The target was an ASCH domain-containing protein from the Terrabacteria group, and the sequence used may be a single domain of it.

Target sequence: MGEIENYWYEYAKSNNLDLSTPPSWMFGDGSKSLGNKLAKLVLSGKKTGTCAAKESYVVEKEDIPKIGQHAIVLDGYGIPVAIIKYTKIEEIPMNQVKEEFAISEGEGDLTYEYWYNEHEKFFINEFSNYGLTYTPEIILICQNFEVVFPKIIK

Starting nanobody (VHH): QVQLQESGGGLVQPGGSLTLSCAASGYTTRNYIMGWFRQAPGKENEGVAAIRMSDGSTTYADSVKGRFTISRDNAKDTVYLRMNSLKPEDTAIYYCASFRLRHDGGATRVYWGQGTQVTVSS

Predicted complex (target, then binder):
Amino acid sequence: MGEIENYWYEYAKSNNLDLSTPPSWMFGDGSKSLGNKLAKLVLSGKKTGTCAAKESYVVEKEDIPKIGQHAIVLDGYGIPVAIIKYTKIEEIPMNQVKEEFAISEGEGDLTYEYWYNEHEKFFINEFSNYGLTYTPEIILICQNFEVVFPKIIK
Amino acid sequence: QVQLQESGGGLVQPGGSLTLSCAASGYTTRNYIMGWFRQAPGKENEGVAAIRMSDGSTTYADSVKGRFTISRDNAKDTVYLRMNSLKPEDTAIYYCASFRLRHDGGATRVYWGQGTQVTVSS
């Protein structure tokens, strides 16, 4: 925990930001392999998006991120490797998500078809666990972000 | 807000046993994973064991298989790490962590405990 706080402190001090540590996030399924892969995609600028069902924020009583907020990206070992800032937050029905957003998530073969099929399977299961019914009209919170630390090297 | 409270660390001799516990508050469903990471001085953070709270399925690092057991008590939103046959190499700060399952490219917020020291000393 001190490692994450120190990571933020260095950035926040240099940028005259609030020293309170923002949320830390891991991409993927909790495995080292996928977590490391997705963290590298974030650092390279190839992954600039993520989403979740709006209903999950309601059921789980979590705050939806806001534009301008920061988050700390952890790799598959739980080590802080980047700071991101949210640049776009949109509510979009599942069946209205556009291909460019789906590709921005950096998943699989980078096709809309893969994105849609994998997310549909996931949301059907998630909504069932909530005692709710999935439809293609469920609202997603589609989030875009940029890496603000370290600077991306081309 | 999810909060984690952990306990049970301490000093033991090689071959000894300890049990760590971690209680979660703030979750409204069982669709999350709880587990343990550890960090020894000068080493990288390492996942040790995890359990899915909805169905009890477990995973272990190879370094602890057969010696450590993770278990859950869903009535208390609590997990336990029973550590047997402890070795000096197990000396570390042990951190409880929890996170939801998300789709493959999804982000999950990681909640961390304060850490508890386990020292295995001859």

The site combined a target strand from Ser24 to Phe27, an acidic patch at Glu60 and Glu62, and a helical surface running from His119 to Tyr130. The binder's CDR3 paired with the strand through its backbone and reached the other regions with its side chains, while CDR1 met target Glu60 and Tyr130. Numbering is sequential along each chain and follows no antibody scheme. All structures and binding outcomes here were computed, and none was measured.

## Mutant 1: R100H, H103R

In predicted binding, the R100H, H103R mutant underperformed the starting design, which served as the baseline. Binder Arg100 had formed salt bridges with target Glu60 and Glu62. Binder His103, also in CDR3, had rested against target His119 and Phe122. The mutant could not be placed reliably on the target, so its contacts were unknown, and this result alone could not apportion the loss. Neither mutation was kept.

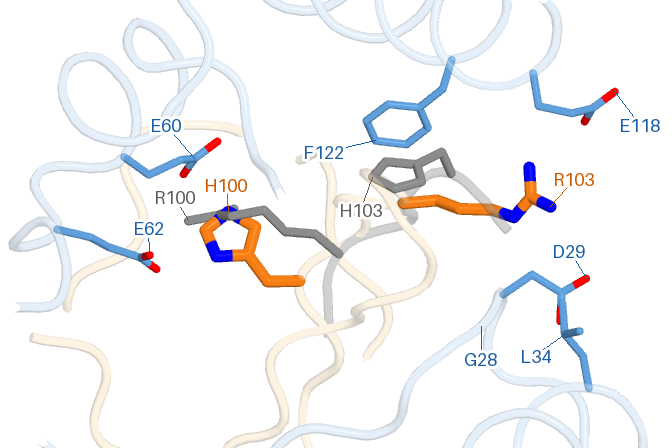
R100H and H103R, with old side chains in gray, new ones in orange, and target residues including Glu60, Glu62 and Phe122 in blue. Each close-up shows one of several predicted models, with close polar atoms joined by dashes; the text follows the consensus of the predictions, so the two can differ.

## Mutant 2: R100L

The verdict on R100L was a predicted equivalent binder. Leucine still lay against target Glu60 but gave up arginine's salt bridges. Nearby, binder Arg102 lost its bridge to target Glu126, and binder Asp104 lost both a backbone hydrogen bond to target Gly28 and an unfavorable approach to target Glu118. A positive charge at position 100 therefore seemed dispensable, at least with leucine there. The baseline kept Arg100.

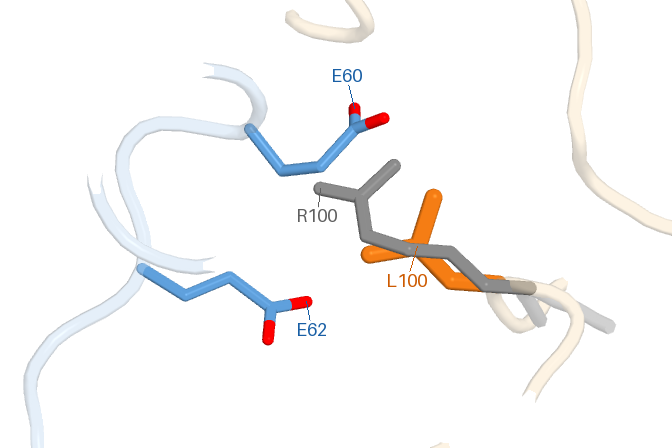
R100L beside target Glu60 and Glu62.

## Mutant 3: H103R

The modelled interaction suffered with H103R alone. Besides its ring packing, binder His103 had hydrogen-bonded to target Glu107, His119 and the backbone of Cys51. No dependable pose emerged for arginine. Despite the acidic neighbor, its long, charged side chain may have fitted this spot poorly. His103 stayed.

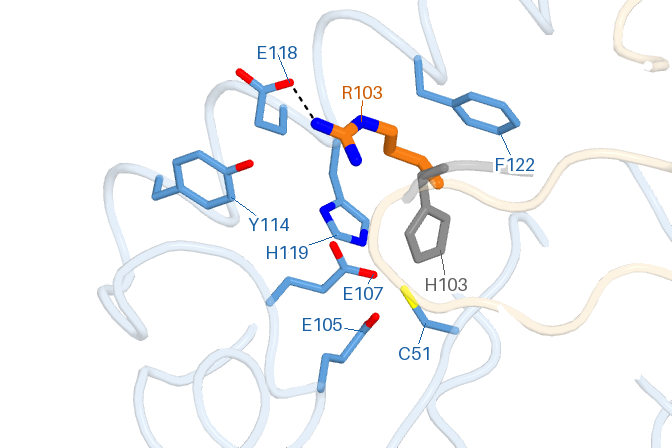
H103R among target Cys51, Glu107, His119 and Phe122.

## Mutant 4: T28A

The T28A mutant's predicted binding outperformed the baseline. In CDR1, Thr28 had hydrogen-bonded to target Glu60. Alanine held Glu60 through its backbone and packed against target Val59, while binder Thr29 gained contact with target Asn129. The smaller side chain may have let the loop settle more comfortably, with no need for a hydroxyl. T28A became the baseline.

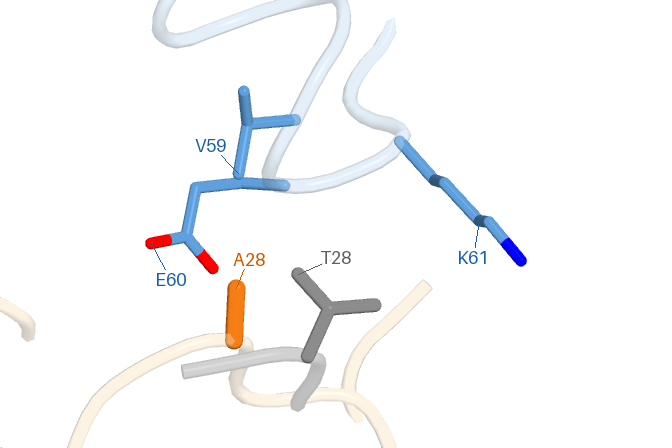
T28A near target Val59, Glu60 and Lys61.

## Mutant 5: R100V, Y111F

R100V with Y111F was predicted to be a severely impaired binder. In the baseline, both CDR3 residues had engaged target Glu62, Arg100 by a salt bridge and Tyr111 by a hydrogen bond. Neither new side chain could offer such polar bonds, and the complex was left uncertain. Losing both partners of Glu62 was one possible cause, and valine's branching near the backbone another. Both mutations were dropped.

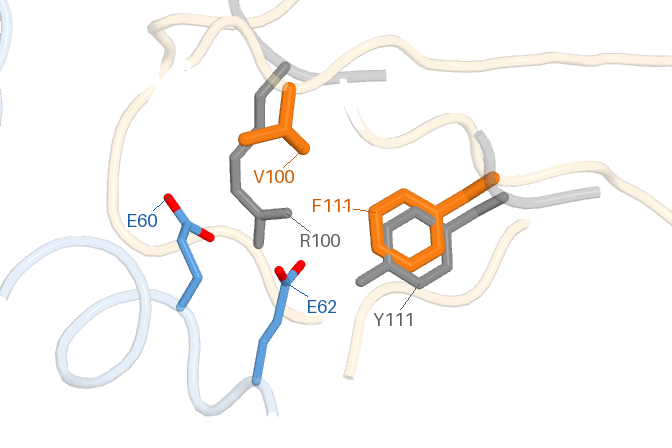
R100V and Y111F with target Glu60 and Glu62.

## Mutant 6: A107I

The computed interaction was essentially unaffected by A107I. Like alanine, isoleucine at this CDR3 position sat against target Trp25 and Phe27 and made a backbone hydrogen bond to Thr50. It added packing with Thr50, and binder Phe99 reached target Met26, though binder Ala28 left target Val59. There appeared to be room for a larger aliphatic group, but no net reward. Ala107 was retained.

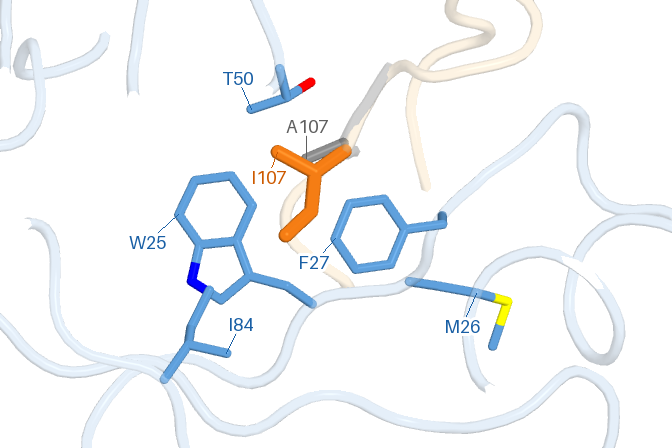
A107I with target Trp25, Phe27, Thr50 and Ile84.

## Mutant 7: T108D, V110S

Predicted binding of the T108D, V110S mutant fell far below the baseline. Binder Thr108 and Val110 had paired backbone to backbone with target Met26 and Ser24, respectively. Both side chains had touched Met26, and valine had also covered target Leu74. The mutant gave no trustworthy pose. A carboxylate and a small hydroxyl group probably suited this hydrophobic surface badly, although their effects were not separated. Neither was carried forward.

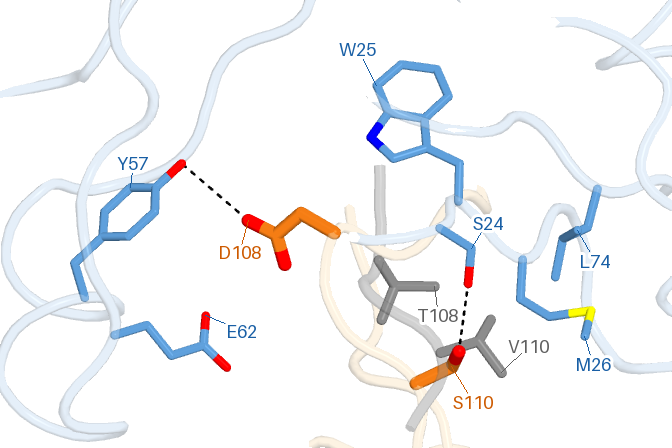
T108D and V110S near target Ser24, Trp25, Met26 and Leu74.

## Mutant 8: Y111W

Y111W came out as an equivalent binder in the prediction. Binder Tyr111 had hydrogen-bonded to target Glu62, whereas tryptophan found no lasting partner, and binder Arg100 also stopped packing against Glu62. The tyrosine's bond thus seemed to contribute little on its own. The baseline was unchanged.

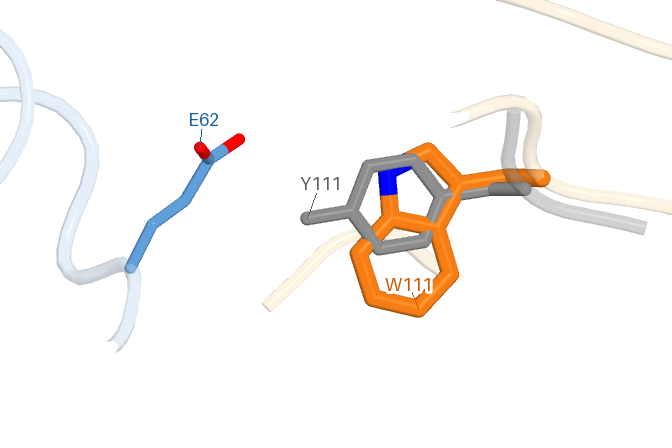
Y111W beside target Glu62.

## Mutant 9: Y27E

The predicted interaction suffered greatly with Y27E. Tyr27 in CDR1 had only grazed target Glu60, and the mutant's placement was unresolved, so lost contacts did not explain a drop this large. Repulsion between the new glutamate and the acidic patch was plausible, as was a role for the aromatic ring in shaping CDR1. Tyr27 stayed.

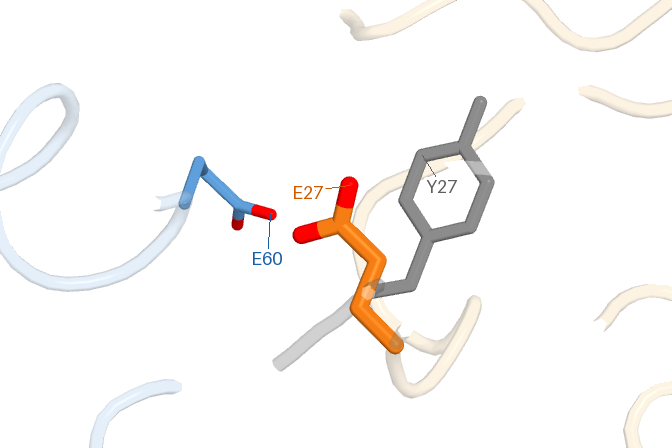
Y27E beside target Glu60.

## Mutant 10: R100N

The R100N mutant underperformed the baseline in modelled binding. Binder Arg100 had supplied both packing and charge at target Glu60 and Glu62, and asparagine yielded no reliable complex. Since uncharged leucine had been tolerated, charge loss alone was an unlikely explanation. Short, polar asparagine may have lacked the aliphatic reach that arginine and leucine share. The mutation was discarded.

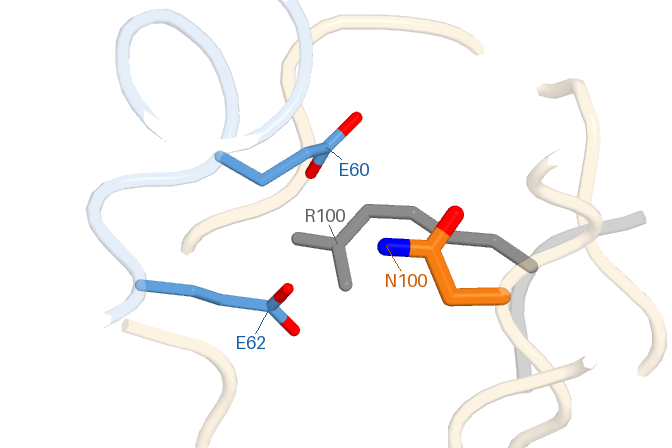
R100N with target Glu60 and Glu62.

## Mutant 11: A107F, V110H

The predicted verdict on A107F with V110H was a greatly impaired binder. Binder Ala107 had faced target Trp25 and Phe27, and binder Val110 had faced target Met26 and Leu74. The new contacts could not be established. Phenylalanine may have overfilled a space that accepted isoleucine, or histidine may have been too bulky and polar for valine's place. Neither mutation was kept.

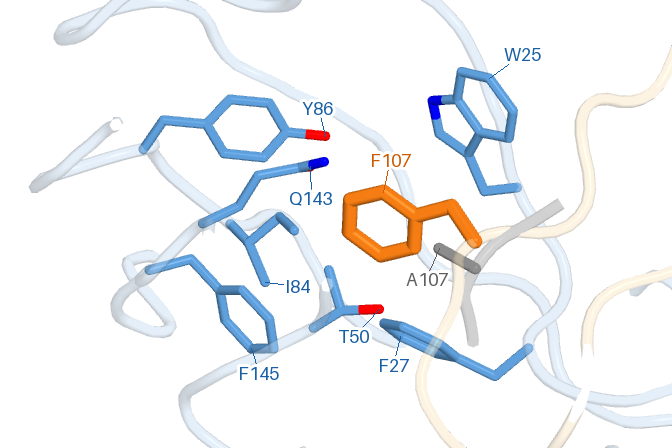
A107F among target Trp25, Phe27, Thr50, Ile84 and Phe145.

## Mutant 12: A28S, R100P

With A28S and R100P, the computed interaction suffered heavily. Binder Ala28 had contacted target Val59 and Glu60, and binder Arg100 had bridged to the acidic patch, but no convincing pose remained for comparison. Proline restricts the backbone and lacks an amide hydrogen, so it could have distorted CDR3, though serine could not be excluded as a cause. The baseline stood.

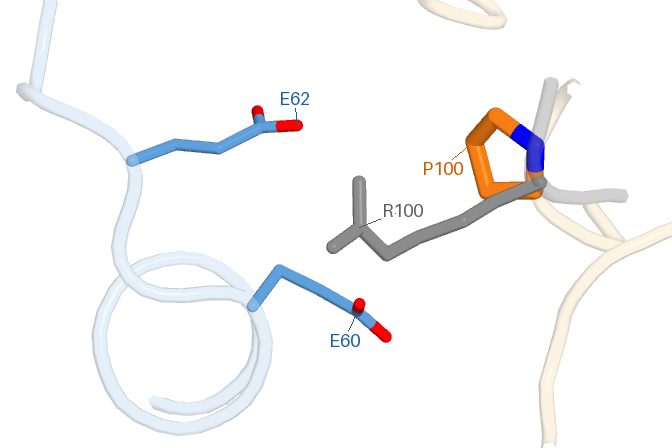
R100P near target Glu60 and Glu62.

## Mutant 13: Y27N, R102H

The Y27N, R102H mutant's predicted binding trailed the baseline. Binder Arg102 had hydrogen-bonded to target Ser56 and formed salt bridges with Glu62 and Glu126. Histidine instead leaned on target Trp25, Ala52 and Tyr57. In CDR1, Asn27 lost tyrosine's faint touch on the target, Ala28 moved from target Val59 and Glu60 to Lys61, and Thr29 traded target Asn129 for Glu60. Either the lost charge pairing or the rearranged CDR1 could have been responsible. Both mutations were set aside.

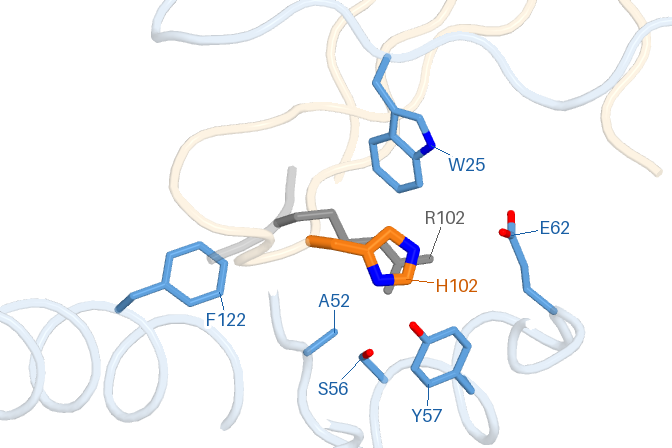
R102H, with the old binder laid onto the new pose, near target Trp25, Ala52, Ser56, Tyr57 and Glu62.

## Mutant 14: R100E, G106N

R100E with G106N was computed to be an impaired binder. Binder Glu100 put a negative charge beside target Glu60, where arginine had been attracted. Binder Asn106 kept glycine's backbone bond to target Gly28 and added hydrogen bonding and packing with target Glu107. The pose shifted: binder Leu101 and Arg102 gained packing, but binder Ala28 lost target Val59 and Glu60, and framework Glu44 lost target Ile79. Repulsion may have outweighed the gains, though neither mutation was tested alone. Neither was adopted.

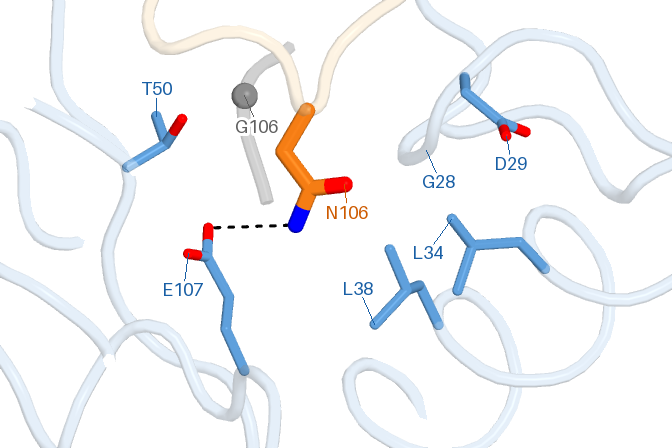
G106N with target Gly28, Asp29, Thr50 and Glu107.

## Mutant 15: H103M

H103M left the predicted interaction about the same. Methionine gave up binder His103's hydrogen bonds but still packed against target His119 and Phe122, and also against Glu118. Binder Phe99 gained target Met26, while binder Arg102 lost its salt bridge to target Glu126. Read alongside H103R, this suggested that a well-fitting, uncharged side chain mattered more here than particular hydrogen bonds. The baseline kept His103.

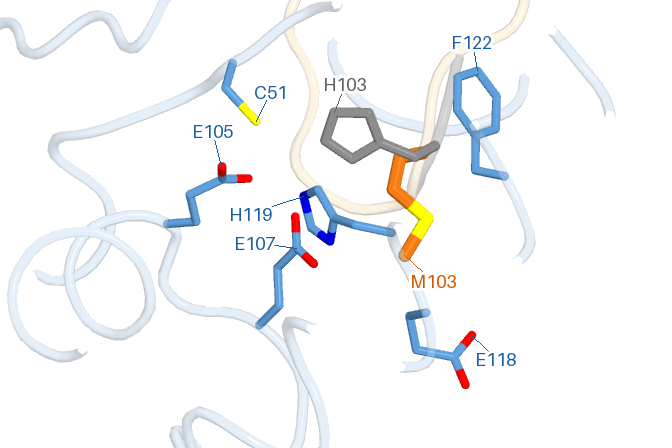
H103M among target Cys51, Glu118, His119 and Phe122.

## Mutant 16: T108S

The T108S mutant outperformed the baseline in predicted binding. Serine preserved CDR3's backbone pairing with target Met26 but lost threonine's packing against it. Binder Phe99 now touched Met26 and framework Asn45 touched target Met1, while binder Ala28 left target Val59. Removing the methyl group may have eased the fit along the strand. The Phe99 contact was unlikely to be the whole reason, since it had also appeared with A107I and H103M without a gain. T108S joined T28A in the baseline.

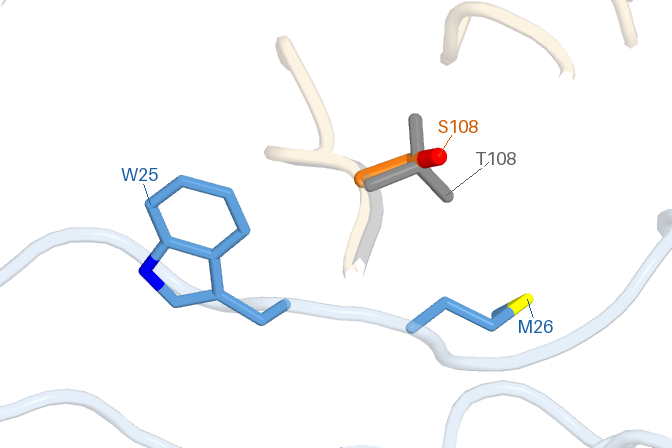
T108S beside target Trp25 and Met26.

## Mutant 17: N31Q, R109T

The verdict on N31Q with R109T was a predicted improved binder. In CDR1, Asn31 had made no persistent contact, whereas glutamine, longer by a methylene, reached target Asn129. In CDR3, Arg109 had lain against target Pro23 and Trp25, and threonine only brushed Pro23 and Ser24. The added CDR1 packing may have helped, as may threonine's preference for strand conformations, but neither mutation could be credited alone. Both were carried forward.

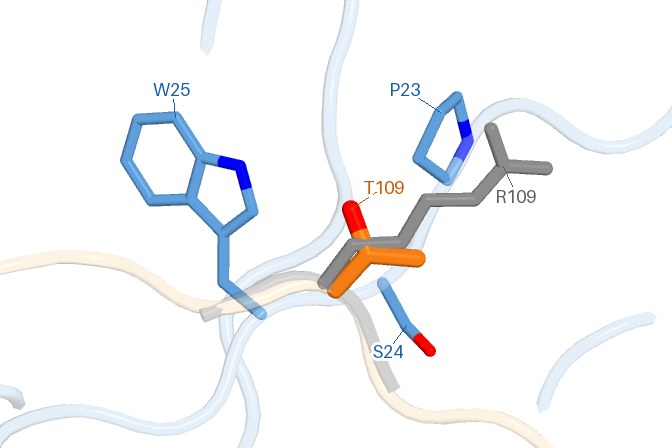
R109T near target Pro23, Ser24 and Trp25.

## The final design and the target's preferences

The best design carried T28A, N31Q, T108S and R109T. Its predicted binding was far better than the starting design's, and its interface was modelled with confidence.

Final sequence: QVQLQESGGGLVQPGGSLTLSCAASGYATRQYIMGWFRQAPGKENEGVAAIRMSDGSTTYADSVKGRFTISRDNAKDTVYLRMNSLKPEDTAIYYCASFRLRHDGGASTVYWGQGTQVTVSS

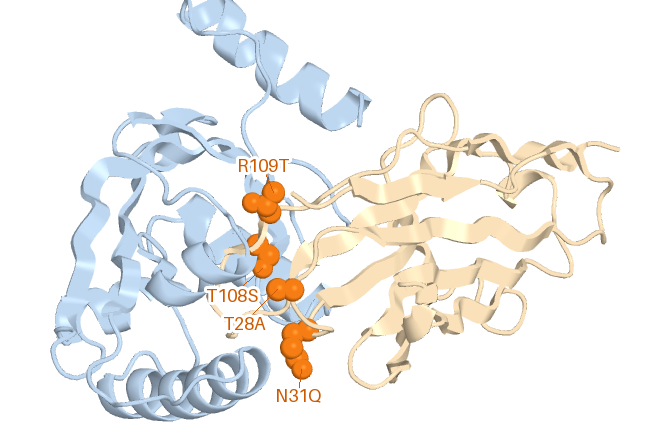
The whole final complex, with the target in pale blue, the binder in pale orange, and side chains that differ from the start as orange spheres.

The predictions favored a CDR3 anchored through its backbone, with binder positions 104, 108 and 110 bonded to target Gly28, Met26 and Ser24. Along this stretch they favored alanine or isoleucine at 107 and serine over threonine at 108, with hydrophobic Val110 retained against target Met26 and Leu74. Binder position 103 accepted histidine or methionine against target His119 and Phe122. At the acidic patch, binder position 100 did best with arginine or leucine, and Arg102 remained paired with target Glu62. In CDR1, the preferred combination was Tyr27, a small alanine at 28, and Gln31, whose benefit was seen only together with Thr109.

The predictions argued against glutamate at binder position 27, asparagine at 100 and arginine at 103. Paired mutations, with less certain blame, also warned against acidic residues at 100 or 108, proline or valine at 100, histidine at 102, phenylalanine at 107 and polar replacements at 110. Overall, the modelled target favored intact strand pairing and well-fitting side chains, with no added negative charge near its Glu60.